The starting design was a 64-residue helical minibinder against a DUF4476 domain-containing protein from Prevotellaceae.

Target sequence: MKKLFIILALVCMSVLSTSAQEIYDEVRRIEKEAKAFANDTKNNLEARKIATFKYDAIYYLIDKASQEPLFSEYELGVQTNAMIEFVNLFVSKLSTLKKNKDKDMLKAVFRTATINNSLFNDVDKEVIYSYVDNENFITQFSLDTDWPKALAEVQSK

Starting design: GLSWPQRSRLRKLLTRFRMYELDHPDPDDPAARARLRELMAEIFAEVPEDLIPPEIVAELKRKV

In silico complex, binder last:
């Protein structure tokens, strides 16, 4: 319970600023906090894995914002918030399930929702639903995804 | 330079490497070190080593 609470507290962090520079600085701060949490061996192992994914997802979004002219700091904030909420929802829902079959279905649904970039549109969603690799499953989420779209998809179910 | 799909795949493979290391923290576990070398090889097969930030390359080589 204490370890789950720590996971939820980390996942409640969000970008609240409206100015482009403040948004960028807040995203950088969240990135550094996630990395520090993941590297702190006193933290729960599963929470450190979630923080590791969040760090890498945020790094990817910052890299995109620094190099793509149409990917603004406002979009960076929107994508970061949606990614955090998506991951939080996954962890929360997974923690309430008891049967492995239900867990596998949840994993398949969330993974499939991250495959919404045009380069992944050729992927057969039914094949993806039937395939779950459980070793550190969160690593199977696509990082090159529209996170608000992925979040909306999993919330509609 | 790397395309965005390549950057995404690189990050994904790095996350797999890092999470496997978290699960296998003993540096003297030969099976774990062998698996980490395989994961590193997958990274270099996807992205040429000279296109990966050198601090990341150094981290990977140090940990295998």
């Amino acid at each position: 319970m204490k370890k789950l609470f720590i996971i939820l507290a980390l996942v409640c962090m969000s970008v609240l600023s409206t100015s482009a520079q403040e948004i960028y600085d807040e995203v950088r701060r969240i990135e550094k906090e996630a990395k520090a949490f993941a590297n702190d061996t006193k933290n729960n192992l599963e929470a450190r894995k979630i923080a590791t994914f969040k760090y890498d997802a945020i790094y990817y979004l910052i890299d995109k914002a620094s190099q793509e002219p149409l990917f603004s700091e406002y979009e960076l904030g929107v994508q970061t918030n949606a990614m955090i909420e998506f991951v939080n929802l996954f962890v929360s829902k997974l923690s309430t399930l008891k049967k492995n079959k239900d867990k596998d279905m949840l994993k398949a649904v969330f993974r499939t929702a991250t495959i919404n970039n045009s380069l992944f549109n050729d992927v057969d969603k039914e094949v993806i639903y039937s395939y779950v690799d459980n070793e550190n499953f969160i690593t199977q989420f696509s990082l090159d995804t529209d996170w608000p779209k992925a979040l909306a998809e999993v919330q509609s179910k | 330079g790397l395309s965005w799909p390549q950057r995404s795949r690189l990050r994904k493979l790095l996350t797999r490497f890092r999470m496997y290391e978290l699960d296998h923290p003993d540096p003297d576990d030969p099976a774990a070190r062998a698996r980490l070398r395989e994961l590193m090889a997958e990274i270099f097969a996807e992205v040429p080593e000279d296109l990966i930030p050198p601090e990341i390359v150094a981290e990977l080589k140090r940990k295998v």

All complexes were modeled, and the binding outcomes were predicted from them rather than measured.

The binder lay with its first helix across a mostly helical surface. At one end, W4 rested against target Y60, D63, K64 and Q67, and R7 paired with target D63. In the middle, R11, T15 and R18 converged on target D56. At the far end, M19, L22 and D23 surrounded target K49. Throughout, residues belong to the binder unless identified as the target's.

## Trial 1: K12R and R18N

K12 had touched target T139, and R18 had formed a salt bridge with target D56. The predicted effect of these changes was unfavorable for binding. No reliable pose emerged, but short, neutral asparagine could not have kept that bridge, which may have contributed.

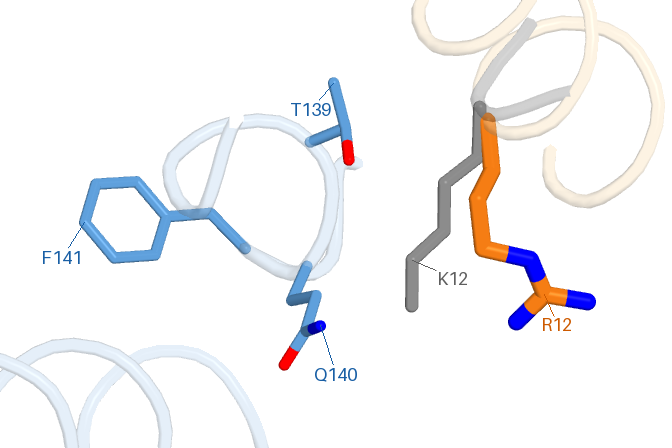
K12R overlaid on the earlier pose near target T139, Q140 and F141, with the old side chain gray, the new orange and target residues blue. In every panel, a dashed line is a polar contact in that particular model; the discussion ignores those that don't recur across predictions.

## Trial 2: R16H and D23L

R16 had grazed target T139, while D23 had paired with target K49 and hydrogen-bonded to target N136. Under these changes, predicted affinity moved sharply downward. Placement was uncertain; leucine's inability to make either polar interaction was a plausible cause.

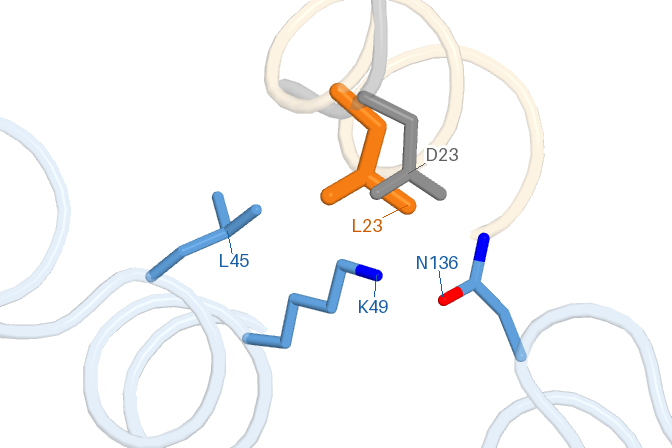
D23L overlaid on the earlier pose near target L45, K49 and N136.

## Trial 3: M40R and I56D

Neither M40 in helix 2 nor I56 in helix 3 had consistently touched the target. With both changes introduced, predicted affinity rose greatly, and this variant became the incumbent. The binder's new D56 only brushed target Y55, and K12 gained contact with target L143, too little to explain the gain.

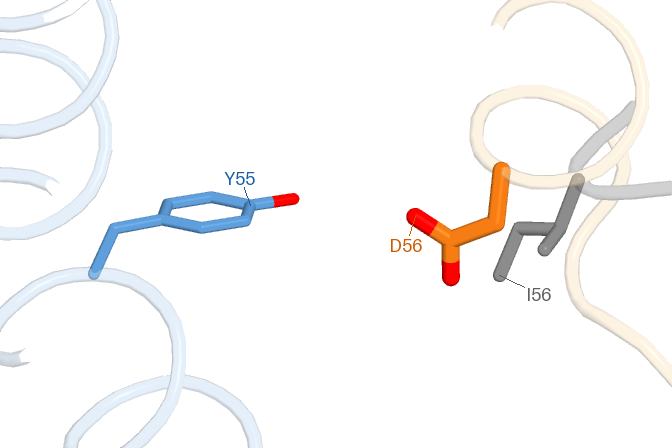
I56D beside target Y55.

## Trial 4: R9K, R11Y and P53G

R9 had touched target V127, R11 had bridged to target D56 while lying against target Y59 and L143, and P53 had grazed target Y59. Predicted binding was worse than the incumbent's. K9 hydrogen-bonded to target Y131 and Y11 to target D63, apparently not enough to offset the missing bridge and contacts lost by R7, S8 and K12.

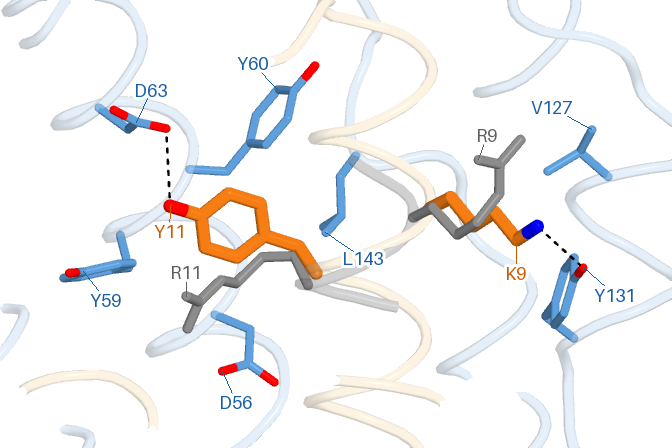
R11Y and R9K among target D56, Y59, D63, V127 and Y131.

## Trial 5: W4E and P53I

W4 had nestled against target D63, K64, Q67 and D122 and hydrogen-bonded to target E68; P53 had skimmed target Y59. For modeled binding, the pair was very harmful. No dependable pose resulted, perhaps because an acid replaced a broad ring among acidic neighbors.

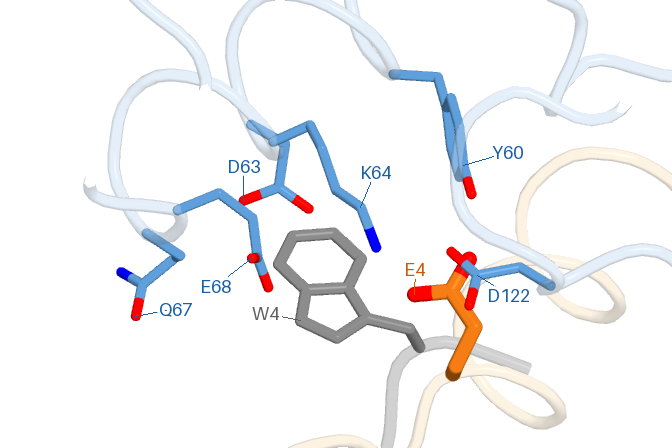
W4E overlaid on the earlier pose near target D63, K64, Q67, E68 and D122.

## Trial 6: R11M and L22Y

R11 had paired with target D56, and L22 had leaned on target L45, R48 and K49. The computed effect on binding was strongly unfavorable. With the pose unsettled, both the lost charge and tyrosine's bulk remained possible causes.

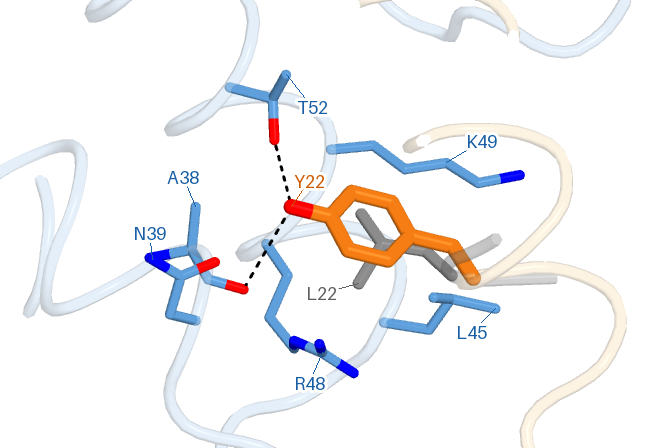
L22Y near target L45, R48 and K49.

## Trial 7: R16K and R18K

R16 had rested on target Y131. R18 had touched target T52 and bridged to target D56, but sat near the likewise positive target K35. Under these changes, predicted affinity moved upward, giving a new incumbent. K16 only grazed target Y131, while W4 gained target Y60. K18 kept both contacts without approaching target K35, which may have eased repulsion.

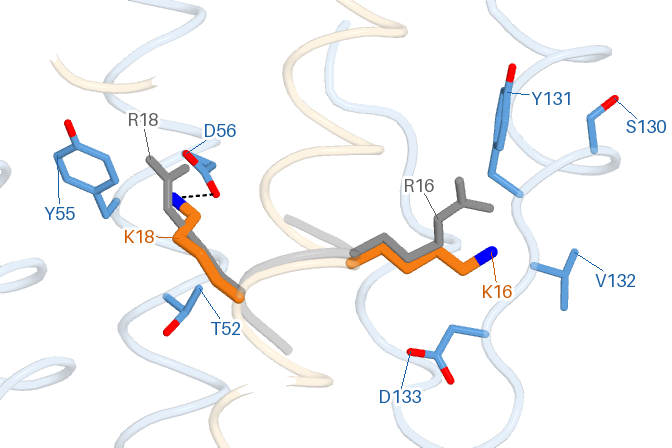
R18K and R16K with target T52, Y55, D56 and Y131.

## Trial 8: W4F, T15H and K63Y

W4 had covered the patch around target K64, T15 had hydrogen-bonded to target D56, and K63 had made no lasting contact. With these changes introduced, predicted affinity fell steeply. In a shifted pose, F4 kept only target Q67, H15 hydrogen-bonded to target D56 and S130, and Y63 brushed target T41. R11 and K12 left target L143. Lost packing probably outweighed the additions.

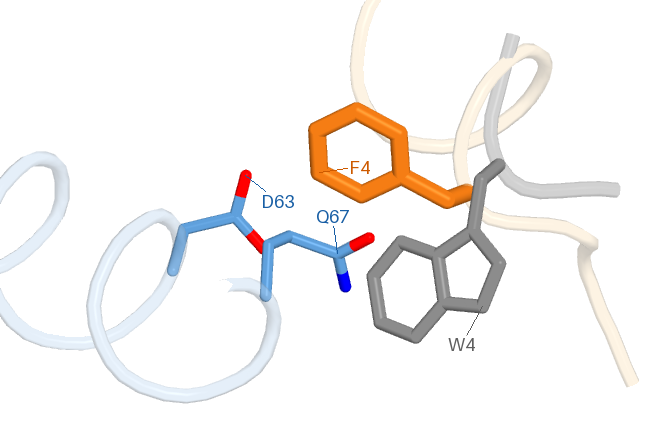
W4F near target D63 and Q67, with the old binder overlaid on the new pose.

## Trial 9: P5K, K18Y and D23Q

P5 had grazed target D122, while K18 and D23 had paired with target D56 and K49, respectively. Under these changes, modeled binding was much worse. The binder could not be placed reliably, plausibly because both salt bridges had lost their binder charge.

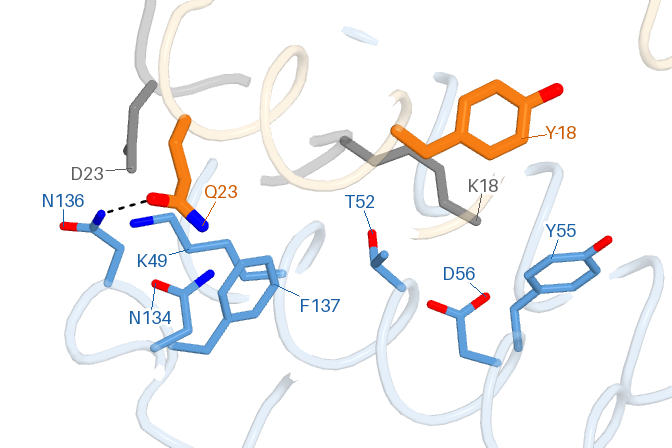
D23Q and K18Y near target K49, T52, D56 and N136.

## Trial 10: M19Q and L22Y

M19 had sat among target K49, T52, F53, N136, I138 and T139, and L22 against target R48 and K49. For predicted binding, the changes were severely harmful. No trustworthy pose emerged. Polar glutamine may have suited the partly hydrophobic site poorly, though L22Y could also have been responsible.

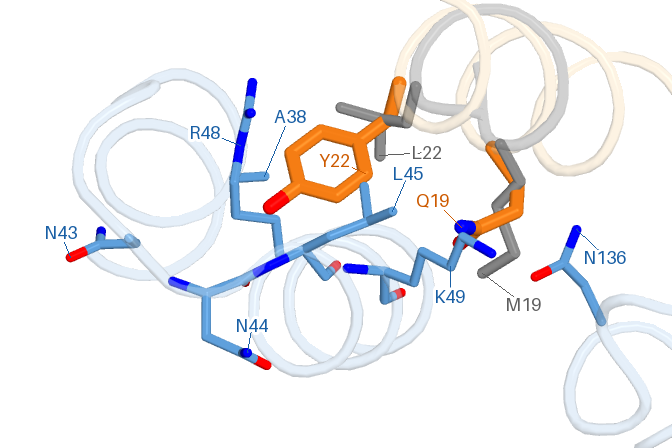
M19Q and L22Y overlaid on the earlier pose near target L45, R48, K49 and N136.

## Trial 11: T15I and E55Y

T15 had hydrogen-bonded to target D56, and E55 had lightly touched target K35 and Y55. The predicted effect on binding was highly unfavorable. The pose moved, and neither new residue held a contact. Losing threonine's hydroxyl was a likely contributor.

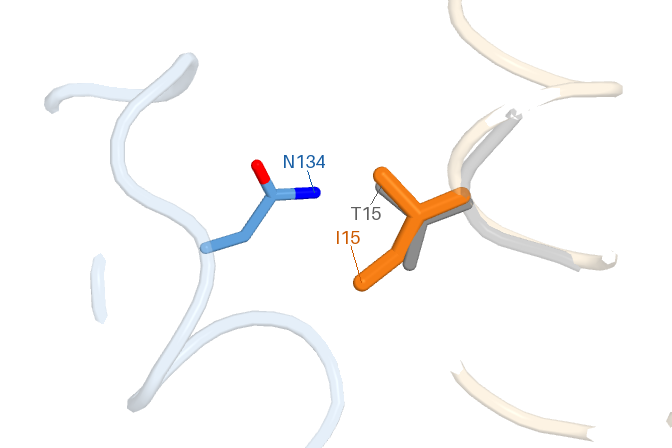
T15I with target N134, the old binder overlaid on the new pose.

## Trial 12: K12V, E46Q and P53L

K12 had hydrogen-bonded to the backbone of target T139 and F141. E46 had lacked a steady partner, and P53 had skimmed target Y59. Under these changes, computed affinity moved far downward. V12 met target E126 and V127 instead, Q46 and L53 held no contacts, and W4 lost much of its packing. Lysine's backbone bonds may have helped align the helix.

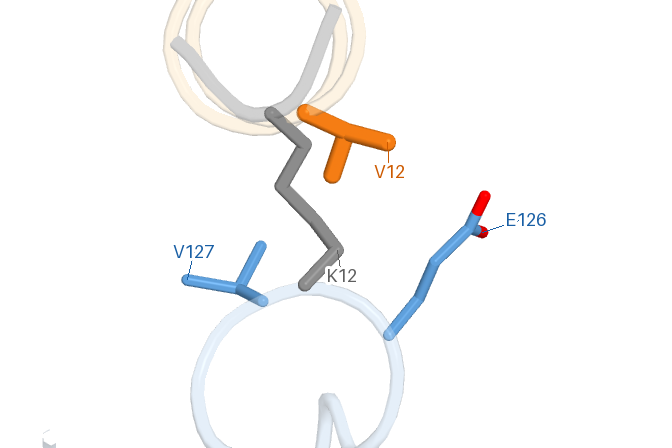
K12V near target E126 and V127, with the old binder overlaid on the new pose.

## Trial 13: R11V and L13T

R11 had lain against target D56, Y59 and L143, bridging to the aspartate; L13 had made no regular contact. With both changes introduced, predicted affinity fell. V11 kept those neighbors without the bridge, while T13 brushed target Y131 and K12 gained contact with it. This suggested that packing alone could not replace the charge.

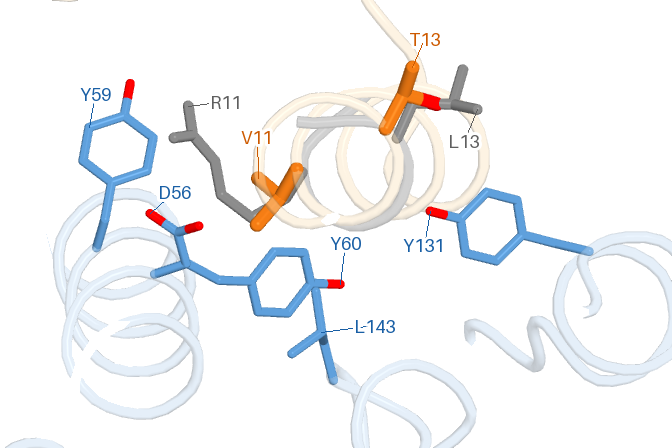
R11V and L13T with target D56, Y59, Y131 and L143.

## Trial 14: R11E and E42R

R11 had paired with target D56, whereas E42 had no consistent target partner. Under these changes, predicted binding was far worse. E11 still touched target Y59 but put a negative charge beside target D56, probably turning attraction into repulsion. K12 also lost target L143.

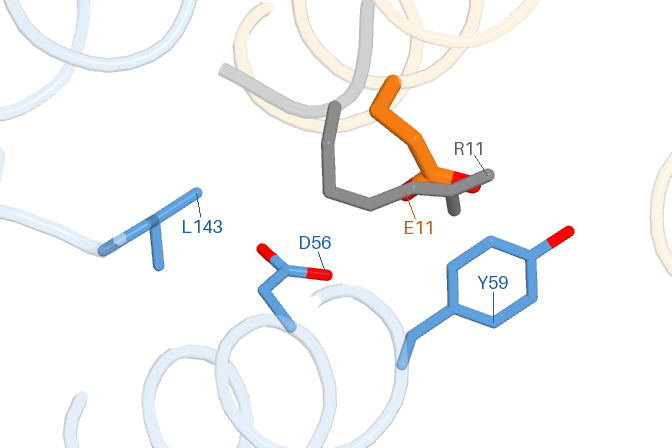
R11E beside target D56, Y59 and L143.

## Trial 15: R11M and D23G

R11 and D23 had formed salt bridges with target D56 and K49, respectively. For modeled binding, the combination was very harmful. The pose was unreliable; neither replacement could form a bridge, and glycine may also have loosened the helix.

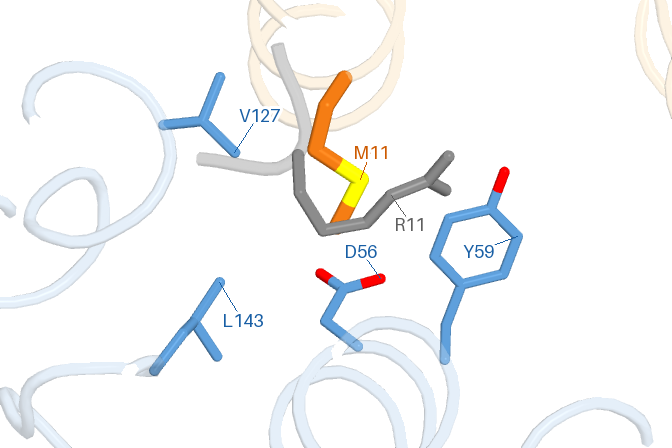
R11M near target D56, Y59, V127 and L143.

## Trial 16: D23E, E46K and E59Q

D23 had bonded to target K49 and N136 while close to the negative target E135. E46 and E59 had no persistent target contacts. The predicted effect was favorable for binding, and the variant became the incumbent. E23 kept both bonds, added packing against target K49 and no longer crowded target E135, although M19 lost target T52. Glutamate's reach probably helped, but K46 and Q59, still without contacts, may have contributed.

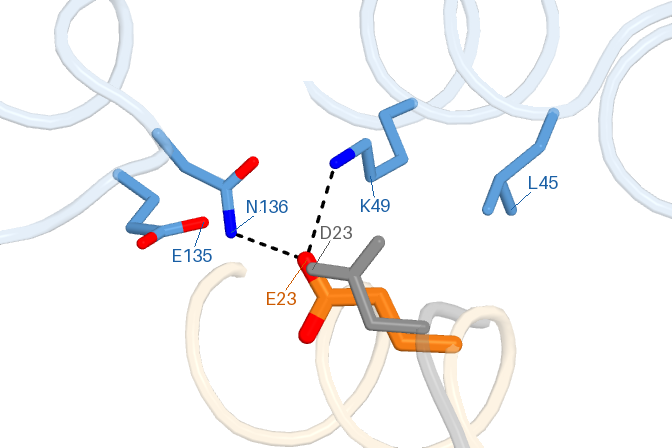
D23E with target L45, K49, E135 and N136.

## The best design

The trial 16 variant ranked best, carrying R16K, R18K, D23E, M40R, E46K, I56D and E59Q. Its interface was modeled with confidence, and its predicted binding was far better than the starting design's.

Final sequence: GLSWPQRSRLRKLLTKFKMYELEHPDPDDPAARARLRELRAEIFAKVPEDLIPPEDVAQLKRKV

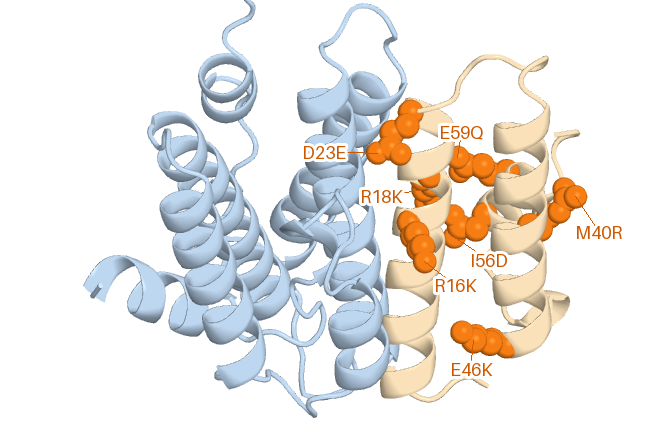
The final complex, with the target pale blue, the binder pale orange and side chains differing from the start as orange spheres.

## What the target wanted

The predictions favored a helix that surrounded target D56 with arginine at 11, a small hydrogen-bond donor at 15 and a positive residue at 18, where lysine appeared to avoid target K35. Lysine at 12 reached the backbone of target T139 and F141. One end favored tryptophan at 4 for broad packing and a hydrogen bond to target E68, supported by the unvaried R7 pairing with target D63. The other favored nonaromatic hydrophobic residues, M19 and L22, and an acid at 23 for target K49 and N136. Outside that helix, P53 ended against target Y59 and E55 paired with target K35.

The predictions disfavored variants that removed the salt bridges at 11, 18 or 23, put acids at 4 or 11, shrank the ring at 4, or enlarged 15 or 22. Every trial combined changes, so these single-position preferences remained inferences, and the largest gain came from M40R with I56D, outside the main interface.